# Fitting an antibody to the arginine-rich face of a RelE/ParE toxin

The surface we are looking at is a patch of helices, strands and loops, where protruding arginines sit beside hydrophobic side chains. It belongs to a RelE/ParE family toxin from a type II toxin-antitoxin system of an unclassified Brevundimonas, and the binder covering it is an antibody Fv.

Here is the target: MAKLRVSRAARADMRGLFRQSVEMFGLRQADAYVASLQDTLDLIATYPKSNRERDDTAPPVRVHPHRAHVIVYALNDQGVLVLRI

And here is the starting antibody: VH: EVKLVESGGGLVQPGGSLRLSCATSGFDINDYDMAWVRQPPGKALEWLAFIYVFGKIVTTDYSASVKGRFTISRDNSQSILYLQMNTLRAEDSATYYCARGDSVDDDDVYWGQGTLVTVSA VL: QVLMTQTPLSLPVSLGDQASISCRSSQSLLDYDGNTYLEWYLQKPGQSPKLLIYKVSNRASGVPDRFSGSGSGTDFTLKISRVEAEDLGVYYCFQDTHQPLTFGGGTKLEIK

Computed backbone of the complex, before any changes:
């Protein structure tokens, strides 16, 4: 299981999505979203190479779908770095 | 009112250990990045570590100067941030600050008043 | 690790002068969301640091408009249009784009 780090942008993305979910759908739905996001991030950390590395970006990134969003991450010798959600 | 109060500083011998505490109030510690920063007397600020929590996701990172010796952690039931400092050296002597980083609002940064750690024989 | 280099290390001024402080980073501070997470702090004698500027050019709440930040990529500047006595202290730039997070070495603003 690769070490998972979260960029400044991704930290803001996750908290912003939670706040928005609470406002729109209430706390129970927002908590369910957080739980499903955790499961997806665990999957990425377990199988970080299962998503194809894009050859049209600098630095190269990988993408993994999650509900209505896409998790953008990089894989390097330090592990997985989540760049955006 | 947002408040951060550091404690646990003092005099310790080289090779010793010390745990710093940062008591927080006026906010939910789970909603923010939390950090430790130190400043040796008369010297520059040095970022040491942060902890990010989102649900059960916990991510920490450390400066190279303390990685492997220091551990950042928290106790959300008591709203306390910790810094466990092991294998202390003279160069670790400094004032240690805890800081609340931003959440989704970029200018939402607060610092405590600091606690002094002195490492000497 | 991103190196943050501040110049000058010491900046003596007369009250009412303009002051200018430079911060250079060893890597671009542009993040994947299009933001540049470069901050400026002031530490007055005997006090904790206070946030002045975030995201290069945005003044934090309560910061006078004589403070302005500018720059992009790796080169950043803090300007004080008319230095007042309350502005004295040590100024630090700080980056949160890259881990580990890093401060500059500081610039001491002091009276001639």
């Amino acid at each position: 299981m690769a070490k998972l780090r979260v960029s400044r942008a991704a930290r803001a993305d996750m908290r912003g999505l939670f706040r928005q979910s609470v406002e729109m759908f209430g706390l129970r739905q927002a908590d369910a979203y957080v739980a499903s996001l955790q499961d997806t991030l665990d999957l990425i950390a377990t199988y970080p190479k299962s998503n194809r590395e894009r050859d049209d970006t600098a630095p190269p990134v990988r993408v993994h779908p999650h509900r209505a969003h896409v998790i953008v991450y990089a894989l390097n010798d330090q592990g997985v770095l989540v760049l955006r959600i | 009112e947002v408040k951060l109060v550091e404690s646990g500083g003092g005099l310790v011998q080289p090779g010793g250990s010390l745990r710093l505490s940062c008591a927080t109030s006026g906010f939910d510690i789970n909603d923010y990045d939390m950090a430790w920063v130190r400043q040796p007397p008369g010297k520059a600020l040095e970022w040491l570590a942060f902890i990010y929590v989102f649900g059960k996701i916990v991510t920490t990172d450390y400066s190279a100067s303390v990685k492997g010796r220091f551990t950042i952690s928290r106790d959300n039931s008591q709203s306390i941030l910790y810094l466990q400092m092991n294998t202390l050296r003279a160069e670790d002597s400094a004032t240690y600050y805890c800081a609340r980083g931003d959440s989704v609002d970029d200018d939402d940064v607060y610092w405590g008043q600091g606690t002094l750690v002195t490492v000497s024989a | 690790q991103v190196l943050m280099t501040q110049t000058p290390l010491s900046l003596p001024v007369s009250l009412g002068d303009q002051a200018s402080i430079s911060c250079r980073s060893s890597q671009s501070l542009l993040d994947y969301d299009g933001n540049t997470y470069l901050e400026w702090y002031l530490q007055k004698p005997g006090q904790s640091p206070k946030l002045l500027i975030y995201k290069v050019s945005n003044r934090a709440s309560g910061v006078p408009d004589r403070f302005s930040g500018s720059g992009s990529g790796t080169d950043f500047t803090l300007k004080i249009s008319r230095v007042e006595a309350e502005d004295l202290g040590v100024y630090y730039c700080f980056q949160d784009t890259h881990q580990p997070l890093t401060f500059g070495g500081g610039t001491k603003l002091e009276i001639k």

Numbering runs sequentially along each chain, with no antibody scheme. Residues marked heavy or light are the antibody's, and the partners they touch are the toxin's. All structures and binding effects are computed estimates that experiments would have to confirm. Each step is compared with the parent sequence, the best design up to that point.

## 1. Heavy Y52R/light Y32F

Heavy Tyr52, in CDR-H2, rests against Arg11, Met14 and Arg15, while light Tyr32, in CDR-L1, covers Pro59, Leu83 and Arg84. With both replaced, predicted binding is about the same, and we keep the parent sequence.

The antibody, however, docks differently. Heavy Arg52 only grazes Ser7, Leu81 and Leu83, and light Phe32 moves to Arg15, Phe18 and Gln38. We therefore learn little about either substitution in the original arrangement.

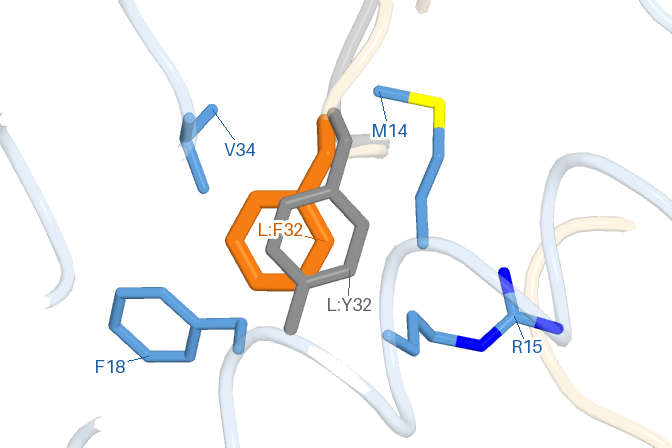
Light Y32F near Met14, Arg15, Phe18 and Val34, with the old binder laid onto the new pose; in the close-ups, old side chains are gray, new ones orange and target residues blue. Here and below, any dashes link polar atoms that lie close in one sampled model; some don't hold up in repeat predictions, and the text doesn't count them.

## 2. Heavy V53I/light Q99L

Heavy Val53 makes a backbone hydrogen bond to Arg15, and light Gln99, in CDR-L3, bonds to the backbone of Val6. The modelled interaction holds level, so neither substitution stays.

Heavy Ile53 has no lasting contact, while light Leu99 lies against Arg5 and makes a backbone hydrogen bond to it. Gains and losses may simply cancel.

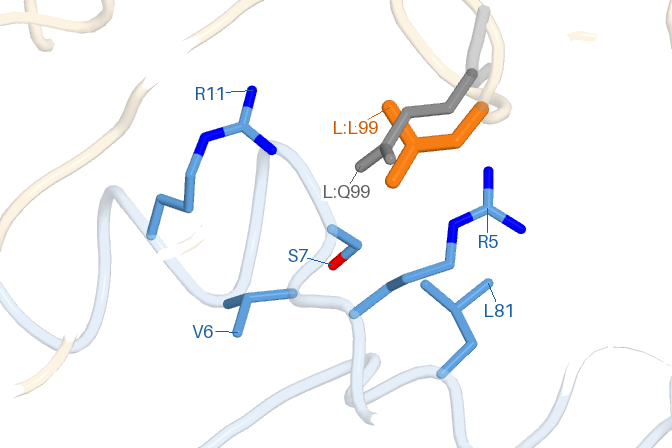
Light Q99L beside Arg5, Val6, Ser7, Arg11 and Leu81.

## 3. Heavy D33Q/F54V

Heavy Asp33, in CDR-H1, forms salt bridges with Arg11 and Arg15. Heavy Phe54 nestles among Met14, Arg15, Phe18, Val34 and Leu37, with a backbone hydrogen bond to Gln38. This pair is predicted to impair binding severely and is dropped.

No reliable docked structure emerges. We have removed both a complementary charge and a large hydrophobic ring, and either loss could be responsible.

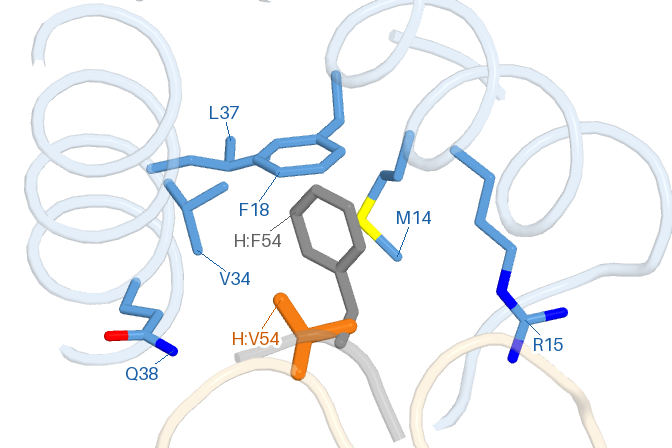
Heavy F54V laid onto the earlier pose, among Met14, Arg15, Phe18, Val34, Leu37 and Gln38.

## 4. Heavy S103A

Heavy Ser103, in CDR-H3, only brushes Arg8, Arg15 and Arg19. Alanine comes out ahead in the prediction and enters the parent sequence.

It settles against Arg11 and Ala12 and makes a backbone hydrogen bond to Arg8, although heavy Asp33, Tyr52 and Phe54 lose some packing. Without a hydroxyl to satisfy, the loop can probably sit closer to the helix.

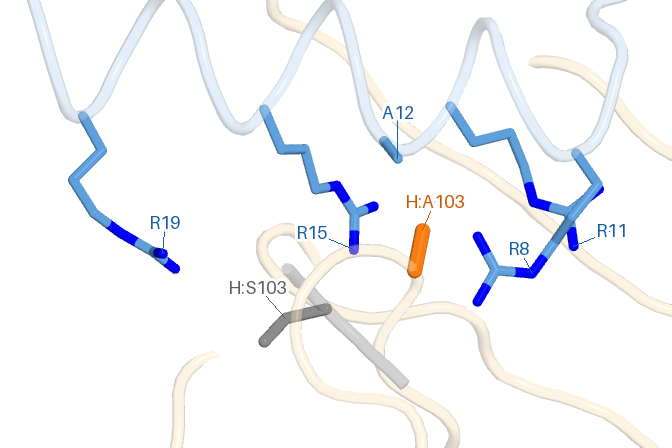
Heavy S103A beside Arg8, Arg11, Ala12, Arg15 and Arg19.

## 5. Heavy D33L

Now heavy Asp33, still paired with Arg11 and Arg15, changes on its own. The modelled interaction gets much weaker, and the aspartate stays.

The complex cannot be placed with any confidence. Leucine has a similar branched shape but offers the arginines no charge, which suggests that these salt bridges anchor the antibody. Their loss might also be enough to explain step 3.

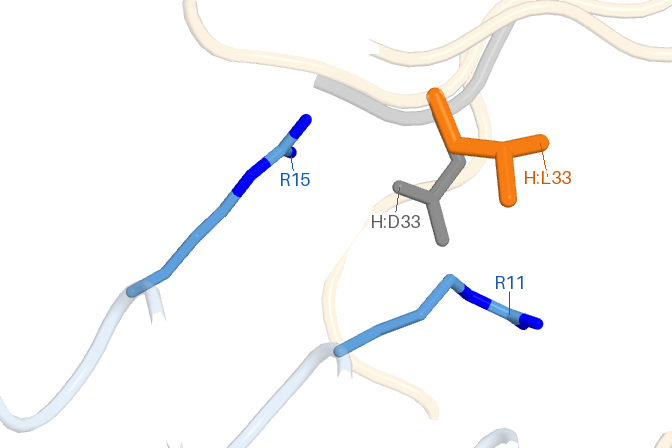
Heavy D33L laid onto the earlier pose, next to Arg11 and Arg15.

## 6. Heavy D106S

Heavy Asp106, in CDR-H3, forms a salt bridge with Arg8. Serine leaves predicted binding essentially unchanged and is not adopted.

It still hydrogen bonds to Arg8, and heavy Asp33 and Phe50 gain packing against Arg11. A neutral polar partner seems sufficient here, perhaps because Arg8 has other acidic neighbours, including light Asp96.

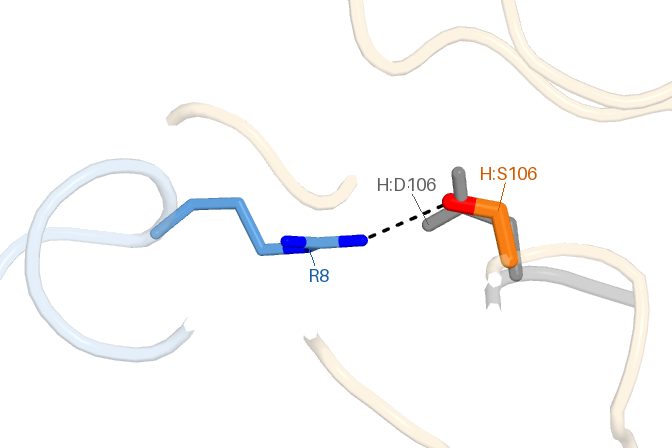
Heavy D106S beside Arg8.

## 7. Heavy Y52Q/V104D

Heavy Tyr52 now touches Val6, Arg11 and Arg15 and bonds to the backbone of Arg11. Heavy Val104, in CDR-H3, leans on Arg15 and Arg19. The variant comes out behind in the prediction and is set aside.

Heavy Asp104 keeps touching Arg15 and gains a salt bridge to Arg19, but heavy Gln52 reaches only Arg11. Lost aromatic packing may outweigh the new charge pair, though we cannot separate the two substitutions.

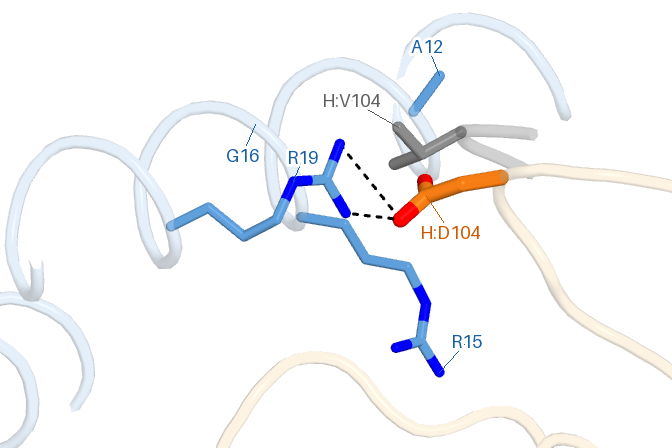
Heavy V104D near Ala12, Arg15, Gly16 and Arg19.

## 8. Heavy F54S/light Y37F

Heavy Phe54 sits on Met14, Val34 and Leu37, with its backbone bond to Gln38, and light Tyr37, in CDR-L1, lies against Arg8. Together the substitutions are predicted to impair binding sharply, so we discard them.

The model finds no dependable binding arrangement. Stripping the ring from a hydrophobic patch is the more drastic change and a plausible cause, but the missing tyrosine hydroxyl could contribute.

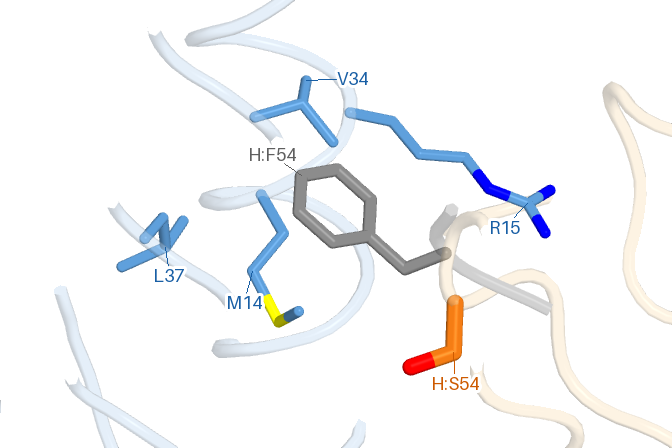
Heavy F54S laid onto the earlier pose, near Met14, Arg15, Val34 and Leu37.

## 9. Heavy F50S

Heavy Phe50, in CDR-H2, makes only glancing contact with Arg11. Serine comes out about even in the prediction, and the parent sequence stands.

The new residue has no persistent partner. Heavy Asp33 and Tyr52 lose contacts with Arg15, while heavy Phe54 gains Arg11 and heavy Ile57 gains Val34. This rearrangement apparently compensates.

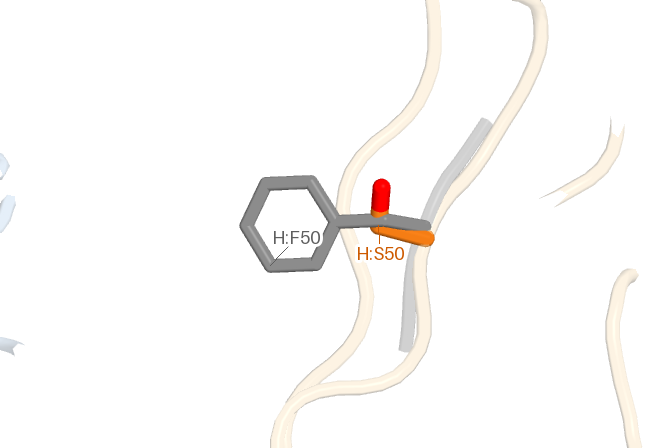
Heavy F50S, with the old binder laid onto the new pose and no target residue close enough to draw.

## 10. Heavy Y52F/V104L

We return to heavy Tyr52, on Val6, Arg11 and Arg15, and heavy Val104, on Arg15 and Arg19. This combination is predicted to improve binding, and both substitutions are carried forward.

Heavy Phe52 gives up the hydrogen bond to Arg11 but keeps the packing and adds Met14. Heavy Leu104 lies along Ala12, Arg15 and Gly16. A closer fit to the helix is the likely benefit, with the credit belonging to the pair.

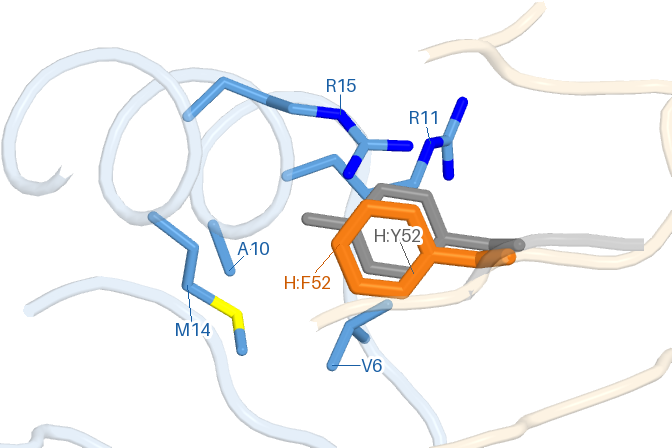
Heavy Y52F among Val6, Ala10, Arg11, Met14 and Arg15.

## 11. Light D33A

Light Asp33, in CDR-L1, presses against Ala9 and Arg84 without forming a salt bridge. With alanine, the modelled interaction gets stronger, giving us a new parent sequence.

Light Ala33 still touches Arg84, and neighbouring light Tyr32 gains Thr57, Val61 and Val72, although light Asp31 loses its bond to the Ala9 backbone. Removing a partly buried, unpaired charge probably lets the loop settle onto this largely nonpolar surface.

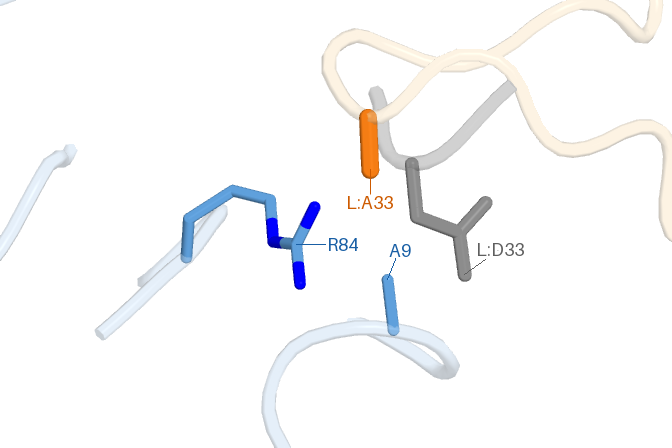
Light D33A beside Ala9 and Arg84.

## 12. Heavy N30S

Heavy Asn30 makes a backbone hydrogen bond to Arg15. Serine makes no appreciable difference to predicted binding, so we retain asparagine.

The bond survives, as we might expect when the main chain supplies it. Elsewhere, Arg5 pairs with heavy Asp61 but also comes near the like charge of heavy Lys67.

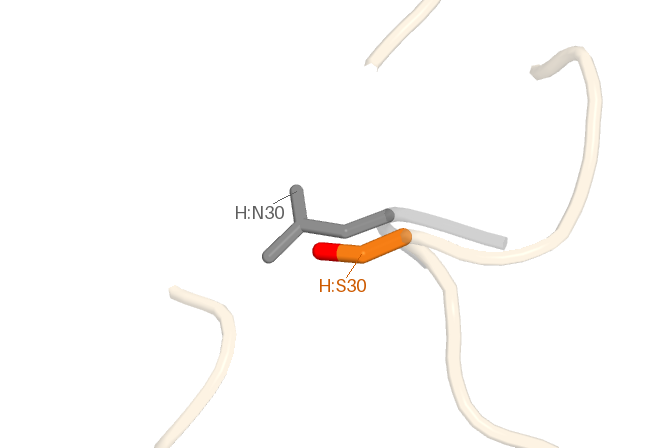
Heavy N30S, with no target residue close enough to draw.

## 13. Light A33F/Q99D

Light Ala33 touches Arg84, and light Gln99 bonds to the Val6 backbone. The variant falls far behind in the prediction and goes no further.

Light Phe33 reaches Val72, Leu83 and Arg84, and light Asp99 trades the backbone bond for a salt bridge to Arg5. Meanwhile, light Tyr32 loses Val61, Val72 and Arg84. The new ring may be crowding out its neighbour, though the aspartate could share the blame.

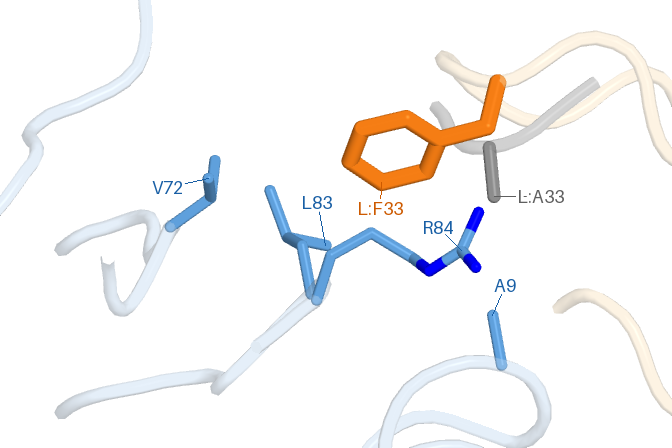
Light A33F near Ala9, Val72, Leu83 and Arg84.

## 14. Heavy L104Q

Heavy Leu104 lies along Ala12, Arg15 and Gly16. With glutamine, the modelled interaction is about as strong, and leucine remains.

Glutamine covers the same residues and adds hydrogen bonds to Arg19 and the Gly16 backbone. Those bonds may only repay the cost of leaving water. Reach seems to matter more here than being hydrophobic.

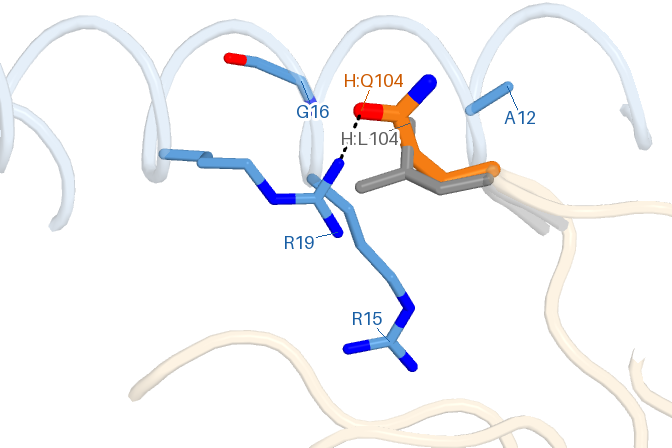
Heavy L104Q along Ala12, Arg15, Gly16 and Arg19.

## 15. Light Y37I

Light Tyr37 now rests on both Arg8 and Ala9. Isoleucine is predicted to impair binding, so the tyrosine stays.

Only the Arg8 contact remains, and heavy Ala103 loses its packing on Arg11 and Ala12, while heavy Asp102 gains a salt bridge to Arg8. The longer, flat tyrosine may help seat the helix against both chains.

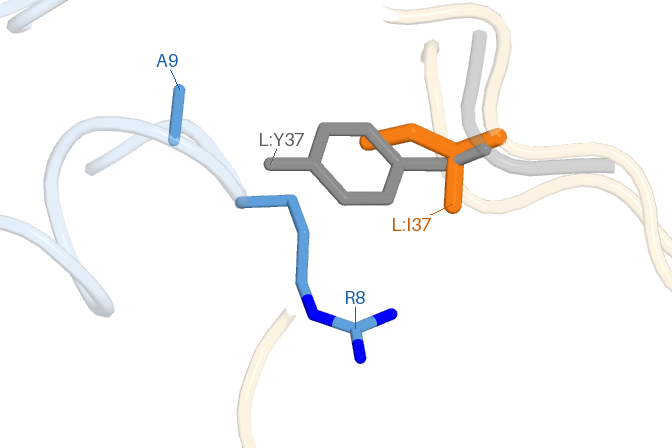
Light Y37I beside Arg8 and Ala9.

## 16. Heavy F54Y/light A33V

Heavy Phe54 contacts Met14, Phe18, Val34 and Leu37, while light Ala33 contacts Arg84. The prediction puts this variant level with the parent sequence, which we keep.

Heavy Tyr54 holds all those partners except Phe18, and light Val33 stays on Arg84. Light Tyr32 loses some packing, but heavy Ile57 gains Leu4 and Leu41. Keeping one side chain aromatic and the other fairly small appears tolerable.

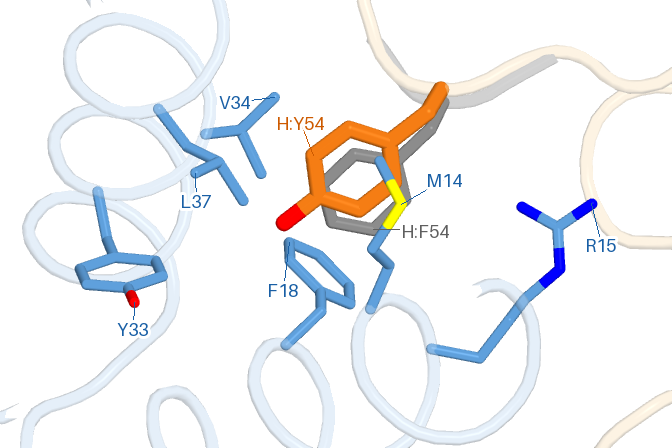
Heavy F54Y among Met14, Arg15, Phe18, Tyr33, Val34 and Leu37.

## 17. Heavy Y32E/I57N

Heavy Tyr32, in CDR-H1, makes a backbone hydrogen bond to Arg15, and heavy Ile57, in CDR-H2, leans on Gln38. The modelled interaction gets weaker, and neither substitution is kept.

Heavy Asn57 adds a hydrogen bond to Gln38, but heavy Glu32 hardly reaches Arg15 despite its opposite charge. Heavy Leu104 also loses Ala12 and Arg15. The pair probably loosens the fit along the helix.

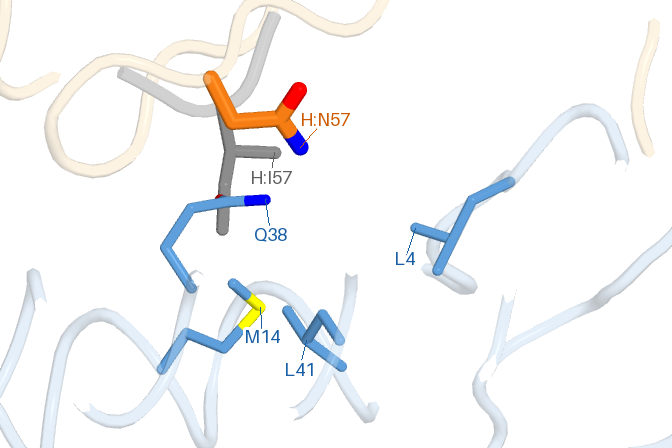
Heavy I57N near Leu4, Met14, Gln38 and Leu41.

## What this target wants

The best design is the one from step 11, carrying heavy Y52F/S103A/V104L and light D33A. It comes out far ahead of the start in predicted binding, with a confidently modelled interface.

Here is its sequence: VH: EVKLVESGGGLVQPGGSLRLSCATSGFDINDYDMAWVRQPPGKALEWLAFIFVFGKIVTTDYSASVKGRFTISRDNSQSILYLQMNTLRAEDSATYYCARGDALDDDDVYWGQGTLVTVSA VL: QVLMTQTPLSLPVSLGDQASISCRSSQSLLDYAGNTYLEWYLQKPGQSPKLLIYKVSNRASGVPDRFSGSGSGTDFTLKISRVEAEDLGVYYCFQDTHQPLTFGGGTKLEIK

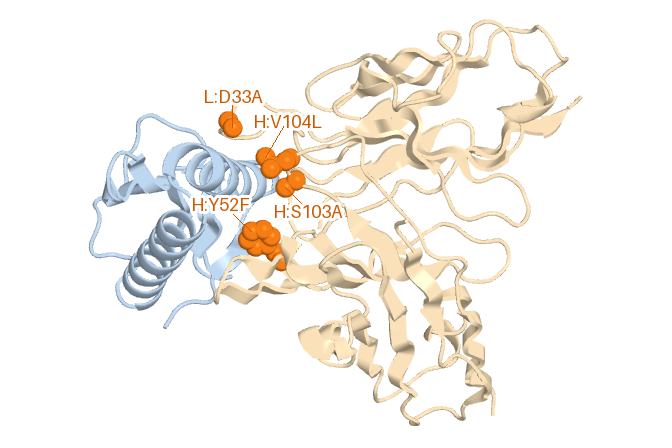
The whole final complex, with the target pale blue, the binder pale orange and side chains that differ from the start as orange spheres.

The predictions favor acidic residues placed exactly where the arginines can pair with them. Heavy Asp33, bridging Arg11 and Arg15, is the clearest case. Light Asp96 also pairs with Arg8 and Arg11, though it is untested, while a neutral polar residue can serve at heavy 106.

Around those charges, they favor close packing. That means aromatic rings at heavy 52, over Val6 and Met14, and at heavy 54, toward Val34 and Leu37, although this evidence comes from paired substitutions. It also means alanine at heavy 103, leucine or glutamine at heavy 104, and tyrosine at light 37. Light 33 is best kept small and uncharged, leaving light Tyr32 room to reach Val61 and Val72.

They argue against neutralizing heavy Asp33 and, less conclusively, against shrinking heavy Phe54 or crowding light 33. Above all, avoid adding acid simply because the target is basic: in these models, a new salt bridge does not rescue a design that gives up packing.